Side-chain changes in a minibinder against the NUDIX enzyme MutT

The target was the 8-oxo-dGTP pyrophosphatase MutT from Actinomycetes: MQRHVKRREAARVLVVAGSRVLLQQDTDPGVPGSRWWITPGGGIDPGESPGEAAVRELWEETGLVVRLSDLRGPVAVRHVRHGYSDRILFQRETFFRVDVDHFEPDPVGLTASELERMRGHRWFPVDALPQVLWPASLGELLRWSGGPALDLGLMDESTVP

The starting binder had 74 residues: MSRNEILDRLARMSPKEREAFLREMERLGAPPGIVEVLRQAAPVGSDNTPEGRERAREEAQRLSREYERAREAR

In silico complex, binder last:
Amino acid sequence: MQRHVKRREAARVLVVAGSRVLLQQDTDPGVPGSRWWITPGGGIDPGESPGEAAVRELWEETGLVVRLSDLRGPVAVRHVRHGYSDRILFQRETFFRVDVDHFEPDPVGLTASELERMRGHRWFPVDALPQVLWPASLGELLRWSGGPALDLGLMDESTVP
Amino acid sequence: MSRNEILDRLARMSPKEREAFLREMERLGAPPGIVEVLRQAAPVGSDNTPEGRERAREEAQRLSREYERAREAR
Repeated sequence: MQRHVKRREAARVLVVAGSRVLLQQDTDPGVPGSRWWITPGGGIDPGESPGEAAVRELWEETGLVVRLSDLRGPVAVRHVRHGYSDRILFQRETFFRVDVDHFEPDPVGLTASELERMRGHRWFPVDALPQVLWPASLGELLRWSGGPALDLGLMDESTVP
Repeated sequence: MSRNEILDRLARMSPKEREAFLREMERLGAPPGIVEVLRQAAPVGSDNTPEGRERAREEAQRLSREYERAREAR
């Protein structure tokens, strides 16, 4: 039986405090023991720009309040395939950066599905990122210095290929 | 700034200062729905106490969930 295929555009944000970056832990309930660290972000709603989606997602997922003028970037773009136990998601992703003071995440807009899958937040040193990491190239993105957006091409990050 | 830091800051402002701050956030691109949550949840007057600020945090959580539900229902 084939998995349902979904396509969307998404915005992601590198949330940086000094030498640390904020990541969220996600899981696939259909793959016991699965876990990875991912940048905050999510799908762009109809009528939203990527920057507007980034601002909204930061509020919902982390409790961080930023304005469009606080966003740096775009830092990078990519097309990614996420094969999950129950679906295949194709996303065109735009990455932004914000530089903030350290804060304790306080998510408020998590859906019932997200509450089941997501396991909290952690600040990681930029020079000691976790092993299972979406995007795998986060280290490269963190070195972006204000130039043109990086084009990461096509990537595959799956719990079920 | 985190939502809770903003709520604490608003708690120390006069009504006129709060509106100026919130309008500036909107002008700089904060979503109107988020700004409205902050406006409604911020402690006012004598409610700027540790207990009042905790109620403000809880109210901001509640209003944000209402906003998200309304957005999804459309």

The site centered on target Trp59, with nonpolar Val55, Val65 and Val108 nearby and a largely acidic surround that included Asp45, Glu60, Asp106 and Glu114. All structures here were modeled, so every effect on binding is a prediction rather than a measurement. Each candidate was made from, and compared with, the parent sequence, meaning the best design up to that point.

The first candidate, Q61I/R71D, altered binder helix 4. Gln61 hydrogen-bonded to target Asp106 and touched Val108, while Arg71 formed salt bridges with target Asp45 and Glu60, close to Arg56. The pair was flagged for a large predicted affinity loss, and no reliable binding mode emerged. Losing a hydrogen bond and placing an acid among acids could both have hurt.

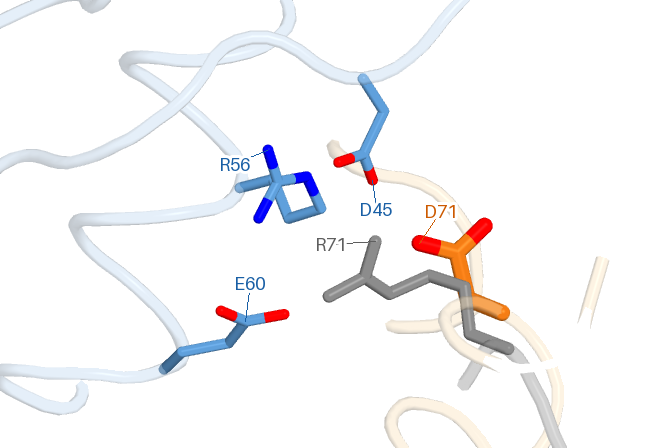
R71D laid onto the parent's pose near target Asp45, Arg56 and Glu60, with the old side chain gray, the new one orange and target residues blue. These views use one predicted model apiece and draw its polar contacts as dashes; some don't hold up in repeat predictions, and the text doesn't count them.

L28W/R71E combined another charge reversal at binder Arg71 with a change to helix 2, where Leu28 lay against target Arg67 and made backbone hydrogen bonds to Leu68 and Ser69. Taken together, the changes appeared to disfavor modeled binding. The complex was uncertain. Repulsion from the target's acids seemed plausible, but could not be separated from the tryptophan's effect.

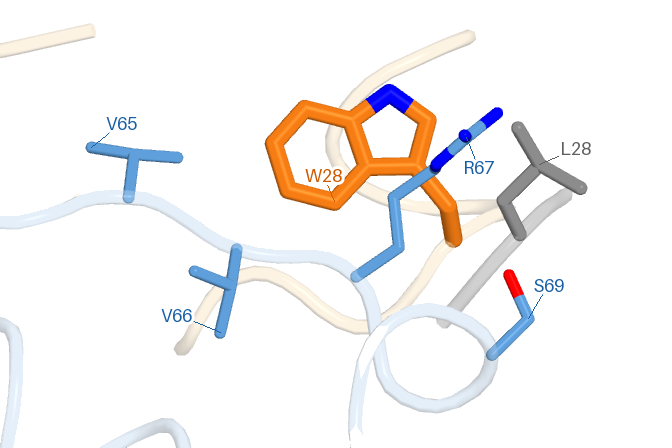
L28W beside target Val65, Val66, Arg67 and Ser69.

S64A removed a hydroxyl from binder helix 4, where Ser64 hydrogen-bonded to target Trp59 and nestled against it and Val108. In predicted standing, it fell below the parent sequence. There was no dependable structure, but alanine's side chain cannot make that hydrogen bond, which probably mattered.

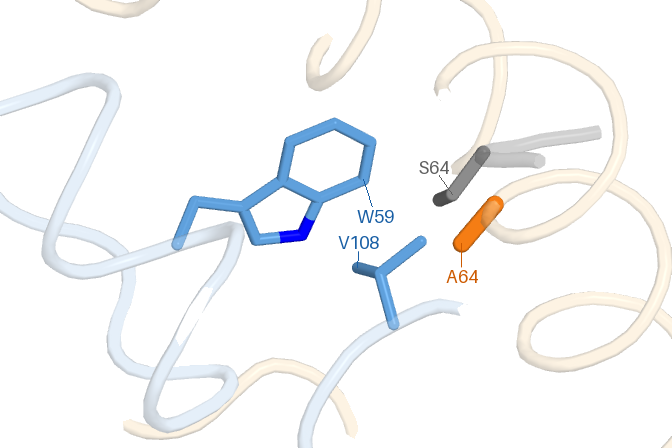
S64A beside target Trp59 and Val108.

E68D shortened binder Glu68, a helix 4 residue touching target Gly109 and the similarly charged Glu60. This variant was expected to bind more weakly than the parent sequence. Its placement was unresolved, though aspartate presumably kept the repulsion while giving up reach.

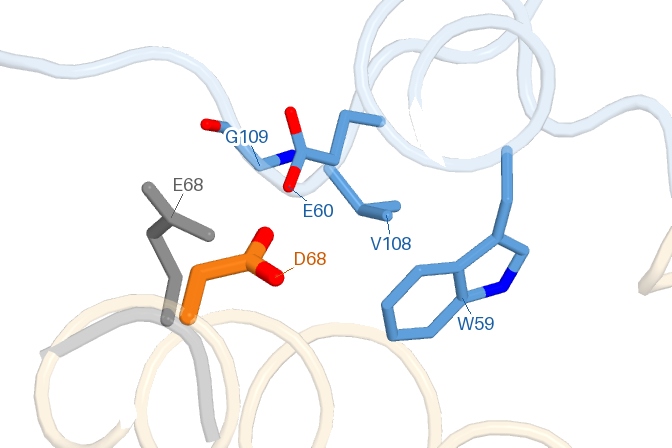
E68D near target Trp59, Glu60, Val108 and Gly109.

Next came E68Y, which put an aromatic ring in place of the same acid beside target Glu60. Relative to the parent sequence, computed affinity was lowered, and the new contacts could not be trusted. Removing the negative charge was apparently not enough, at least with so bulky a replacement.

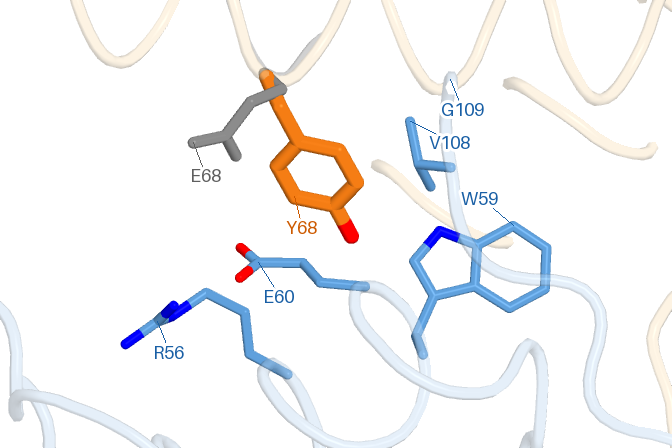
E68Y near target Arg56, Trp59, Glu60 and Gly109.

I34F enlarged binder Ile34, which covered target Trp59 along with its helix 3 neighbors Val37 and Leu38. The binder bearing it fell far short of the parent sequence in predicted binding and had no well-defined position. The space around the tryptophan may have been too tight for a phenyl ring.

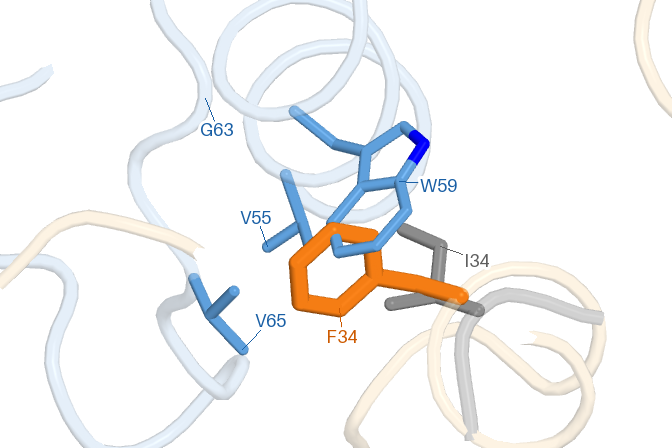
I34F laid onto the parent's pose near target Val55, Trp59, Gly63 and Val65.

S2N/I6W changed the binder's N-terminal region, where loop residue Ser2 rested on target Phe103 and helix 1 residue Ile6 on target Val65. The prediction flagged a large affinity loss, without a clear docking arrangement. Crowding by tryptophan and a poor fit for asparagine were both possible causes.

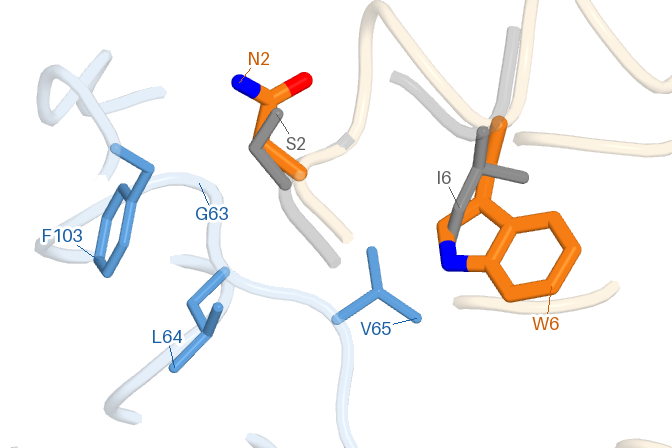
S2N/I6W near target Gly63, Leu64, Val65 and Phe103.

G29T added a side chain at binder Gly29, a loop residue that only grazed target Val55, Arg67 and Leu68. Taken on its own, it appeared to disfavor predicted binding. The contacts were uncertain, but the loop may have needed a backbone shape that glycine adopts more easily than branched threonine.

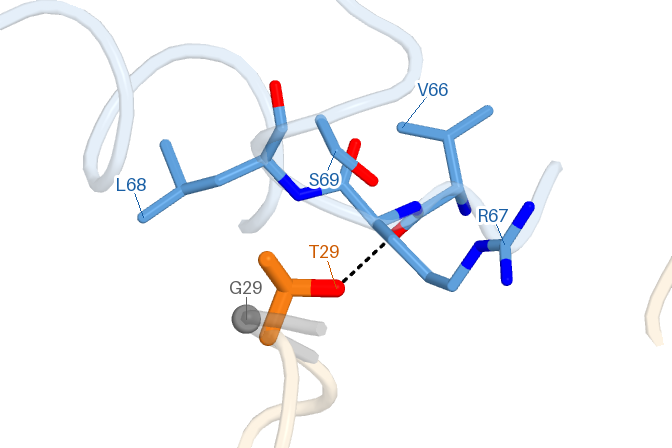
G29T beside target Val66, Arg67, Leu68 and Ser69.

G29W put a much larger residue at the same lightly contacting glycine. Its computed standing was below that of the parent sequence, again without a trustworthy complex. Since such different replacements both fared worse, glycine's flexibility or small size probably suited this loop.

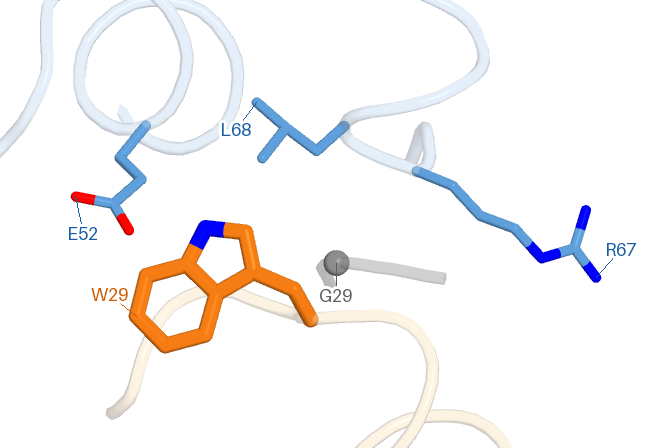
G29W near target Glu52, Arg67 and Leu68.

R3Y replaced Arg3 in binder helix 1, which leaned on target Trp59, hydrogen-bonded to the backbones of Gly63 and Asp106, and formed a salt bridge with Asp106. One would have expected this variant to bind more weakly than the parent sequence. Its contacts remained unclear, but tyrosine's lack of a positive charge was a likely cost.

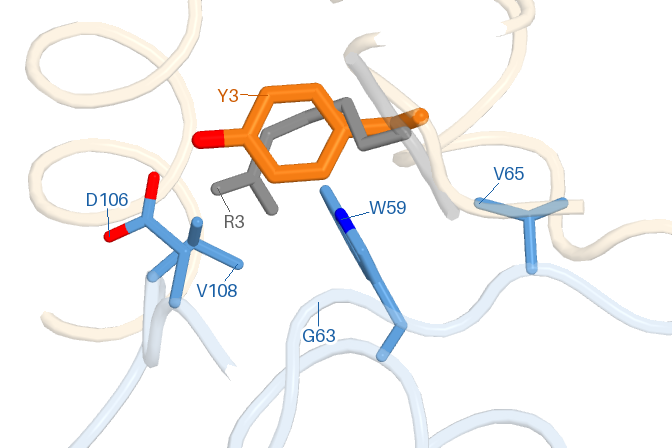
R3Y near target Trp59, Gly63 and Asp106.

E68R reversed the charge of the binder glutamate lying against target Glu60 and Gly109. Predicted affinity was raised, and the change was carried forward. Arg68 still touched target Glu60 and formed a salt bridge with Glu114, while binder Gln61 gained a hydrogen bond to the backbone of target Gly109. A long, positive side chain seemed to suit this acidic patch as aspartate and tyrosine had not.

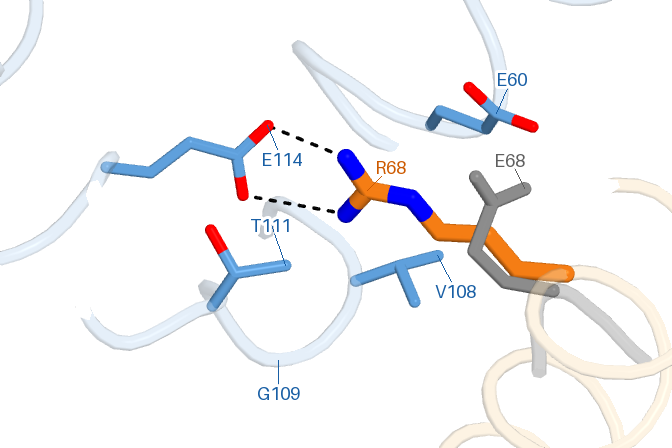
E68R near target Glu60, Gly109, Thr111 and Glu114.

R68E/R69E put acids at binder Arg68, the partner of target Glu114, and at its neighbor Arg69, which had no lasting target contact. The binder bearing both greatly underperformed the parent sequence in the prediction and could not be placed reliably. Undoing E68R presumably contributed, and the extra acid may have added longer-range repulsion.

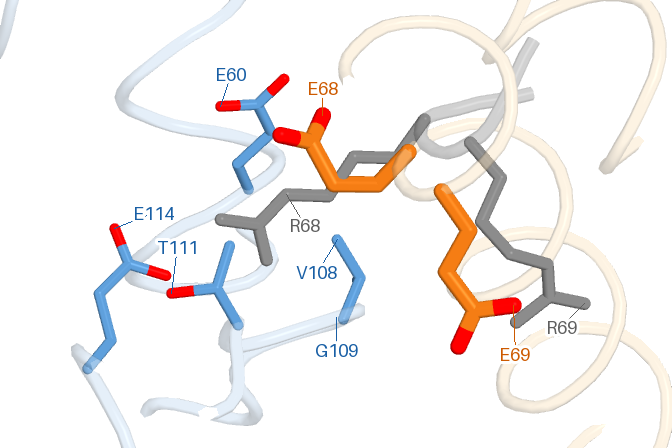
R68E/R69E near target Glu60, Gly109, Thr111 and Glu114.

P31L changed the loop before binder helix 3, where Pro31 touched target Val55. It was flagged for a large predicted affinity gain and joined E68R in the parent sequence. Leu31 kept the contact with target Val55 and also reached Glu52 and Arg56. The hydrogen bond to the target's Gly109 backbone passed from binder Gln61 to Arg68. Leucine probably covered more of the target helix, since even charged residues offer nonpolar stems to pack against.

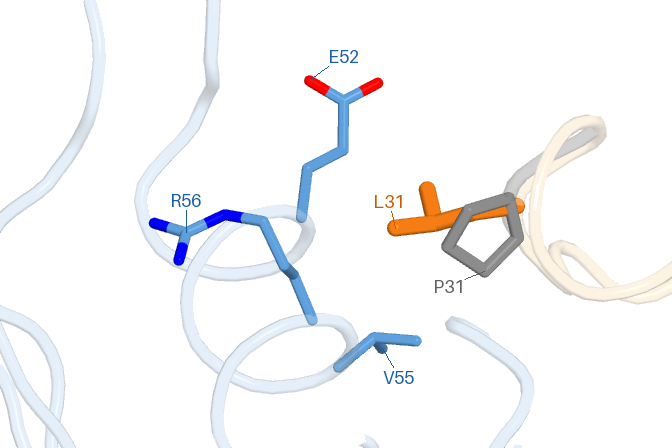
P31L beside target Glu52, Val55 and Arg56.

S2A removed the hydroxyl from binder Ser2, next to target Phe103. By itself, it appeared to strongly disfavor modeled binding. Ala2 merely brushed target Asp106. Binder Met1 and Arg3 lost their backbone hydrogen bonds to target Val65 and Gly63, and Arg3 left target Trp59. New contacts, from binder Met25 and Ile34 to target Val65 and from binder Arg57 to target Asp106, evidently did not compensate. The hydroxyl may have helped hold the N-terminus in place.

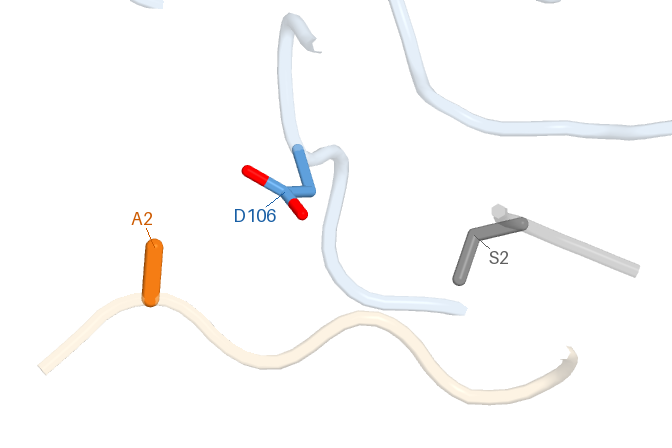
S2A near target Asp106, with the parent binder laid onto the new pose.

L28Y replaced binder Leu28, which now lay against target Arg67 and Ser69 and made backbone hydrogen bonds to Leu68 and Ser69. In predicted standing it roughly matched the parent sequence, and it was not kept. Tyr28 retained the packing and the bonds to target Ser69 but lost the one to Leu68. A contact relying partly on backbone may have been fairly tolerant of the side chain.

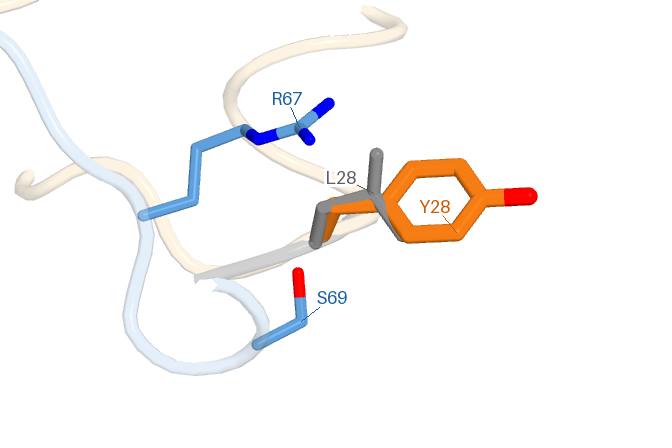
L28Y beside target Arg67 and Ser69.

S2T/Q61R changed binder Ser2, on target Phe103, and binder Gln61, which touched target Val108 and hydrogen-bonded to Asp106 and the Pro107 backbone. This variant was expected to bind more tightly than the parent sequence, and both changes were kept. Thr2 stayed on target Phe103, while Arg61 formed a salt bridge with target Asp106 and still touched Val108. Binder Arg3 and Arg65 gained hydrogen bonds to the backbones of target Trp59 and Val108, respectively. Meanwhile, binder Leu28 lost its bond to target Leu68, and binder Arg68 its salt bridge to target Glu114. The new charge pair and threonine's added methyl could each have helped, but neither was tested alone.

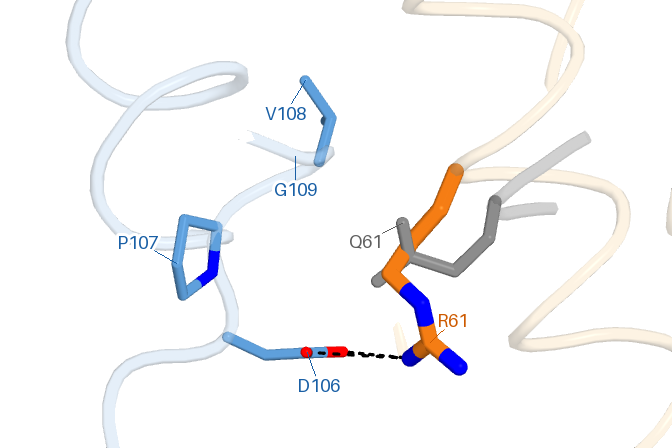
Q61R beside target Asp106, Pro107, Val108 and Gly109.

T2Y put a large ring where binder Thr2 met target Phe103. Relative to the parent sequence, computed affinity was sharply lowered, and no convincing complex emerged. Together with the alanine result, this suggested that the position needed small size as well as a hydroxyl.

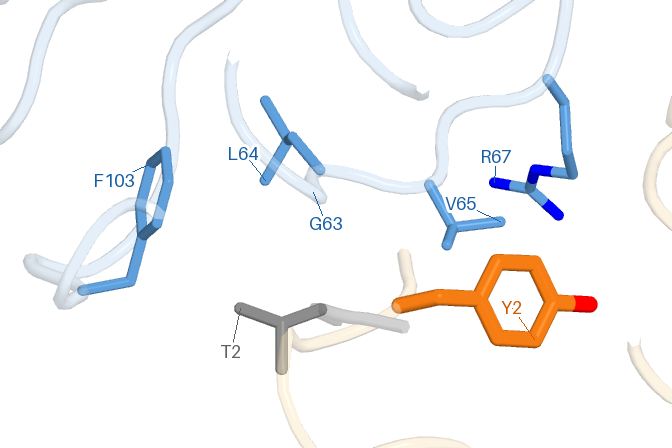
T2Y laid onto the parent's pose near target Leu64, Val65, Arg67 and Phe103.

The best design overall carried S2T/P31L/Q61R/E68R and was predicted to bind far better than the start, with a confidently modeled interface: MTRNEILDRLARMSPKEREAFLREMERLGALPGIVEVLRQAAPVGSDNTPEGRERAREEARRLSREYRRAREAR

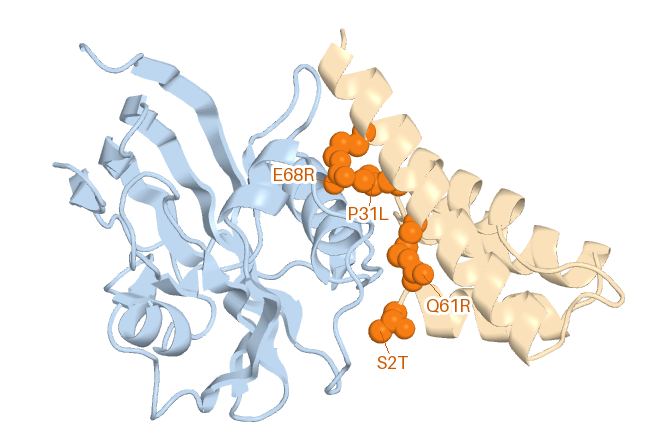
The final complex, with the target pale blue, the binder pale orange and the side chains changed by S2T/P31L/Q61R/E68R as orange spheres.

For this target, the predictions favored aliphatic side chains at binder positions 34, 37 and 38 around target Trp59, with binder Ser64 hydrogen-bonding to it and binder Leu31 extending the packing over target Glu52, Val55 and Arg56. They favored arginine at binder positions 3, 61, 68 and 71, facing the target's acids and loop backbone, although only 3 and 68 were tested singly. The binder's N-terminus paired with the target backbone and fared best with serine or threonine at position 2, while position 28 accepted leucine or tyrosine. On the binder, the predictions argued against adding acids to helix 4, removing the hydroxyl at 2 or 64, replacing Gly29, and placing aromatic rings at 2, 3, 34 or 68.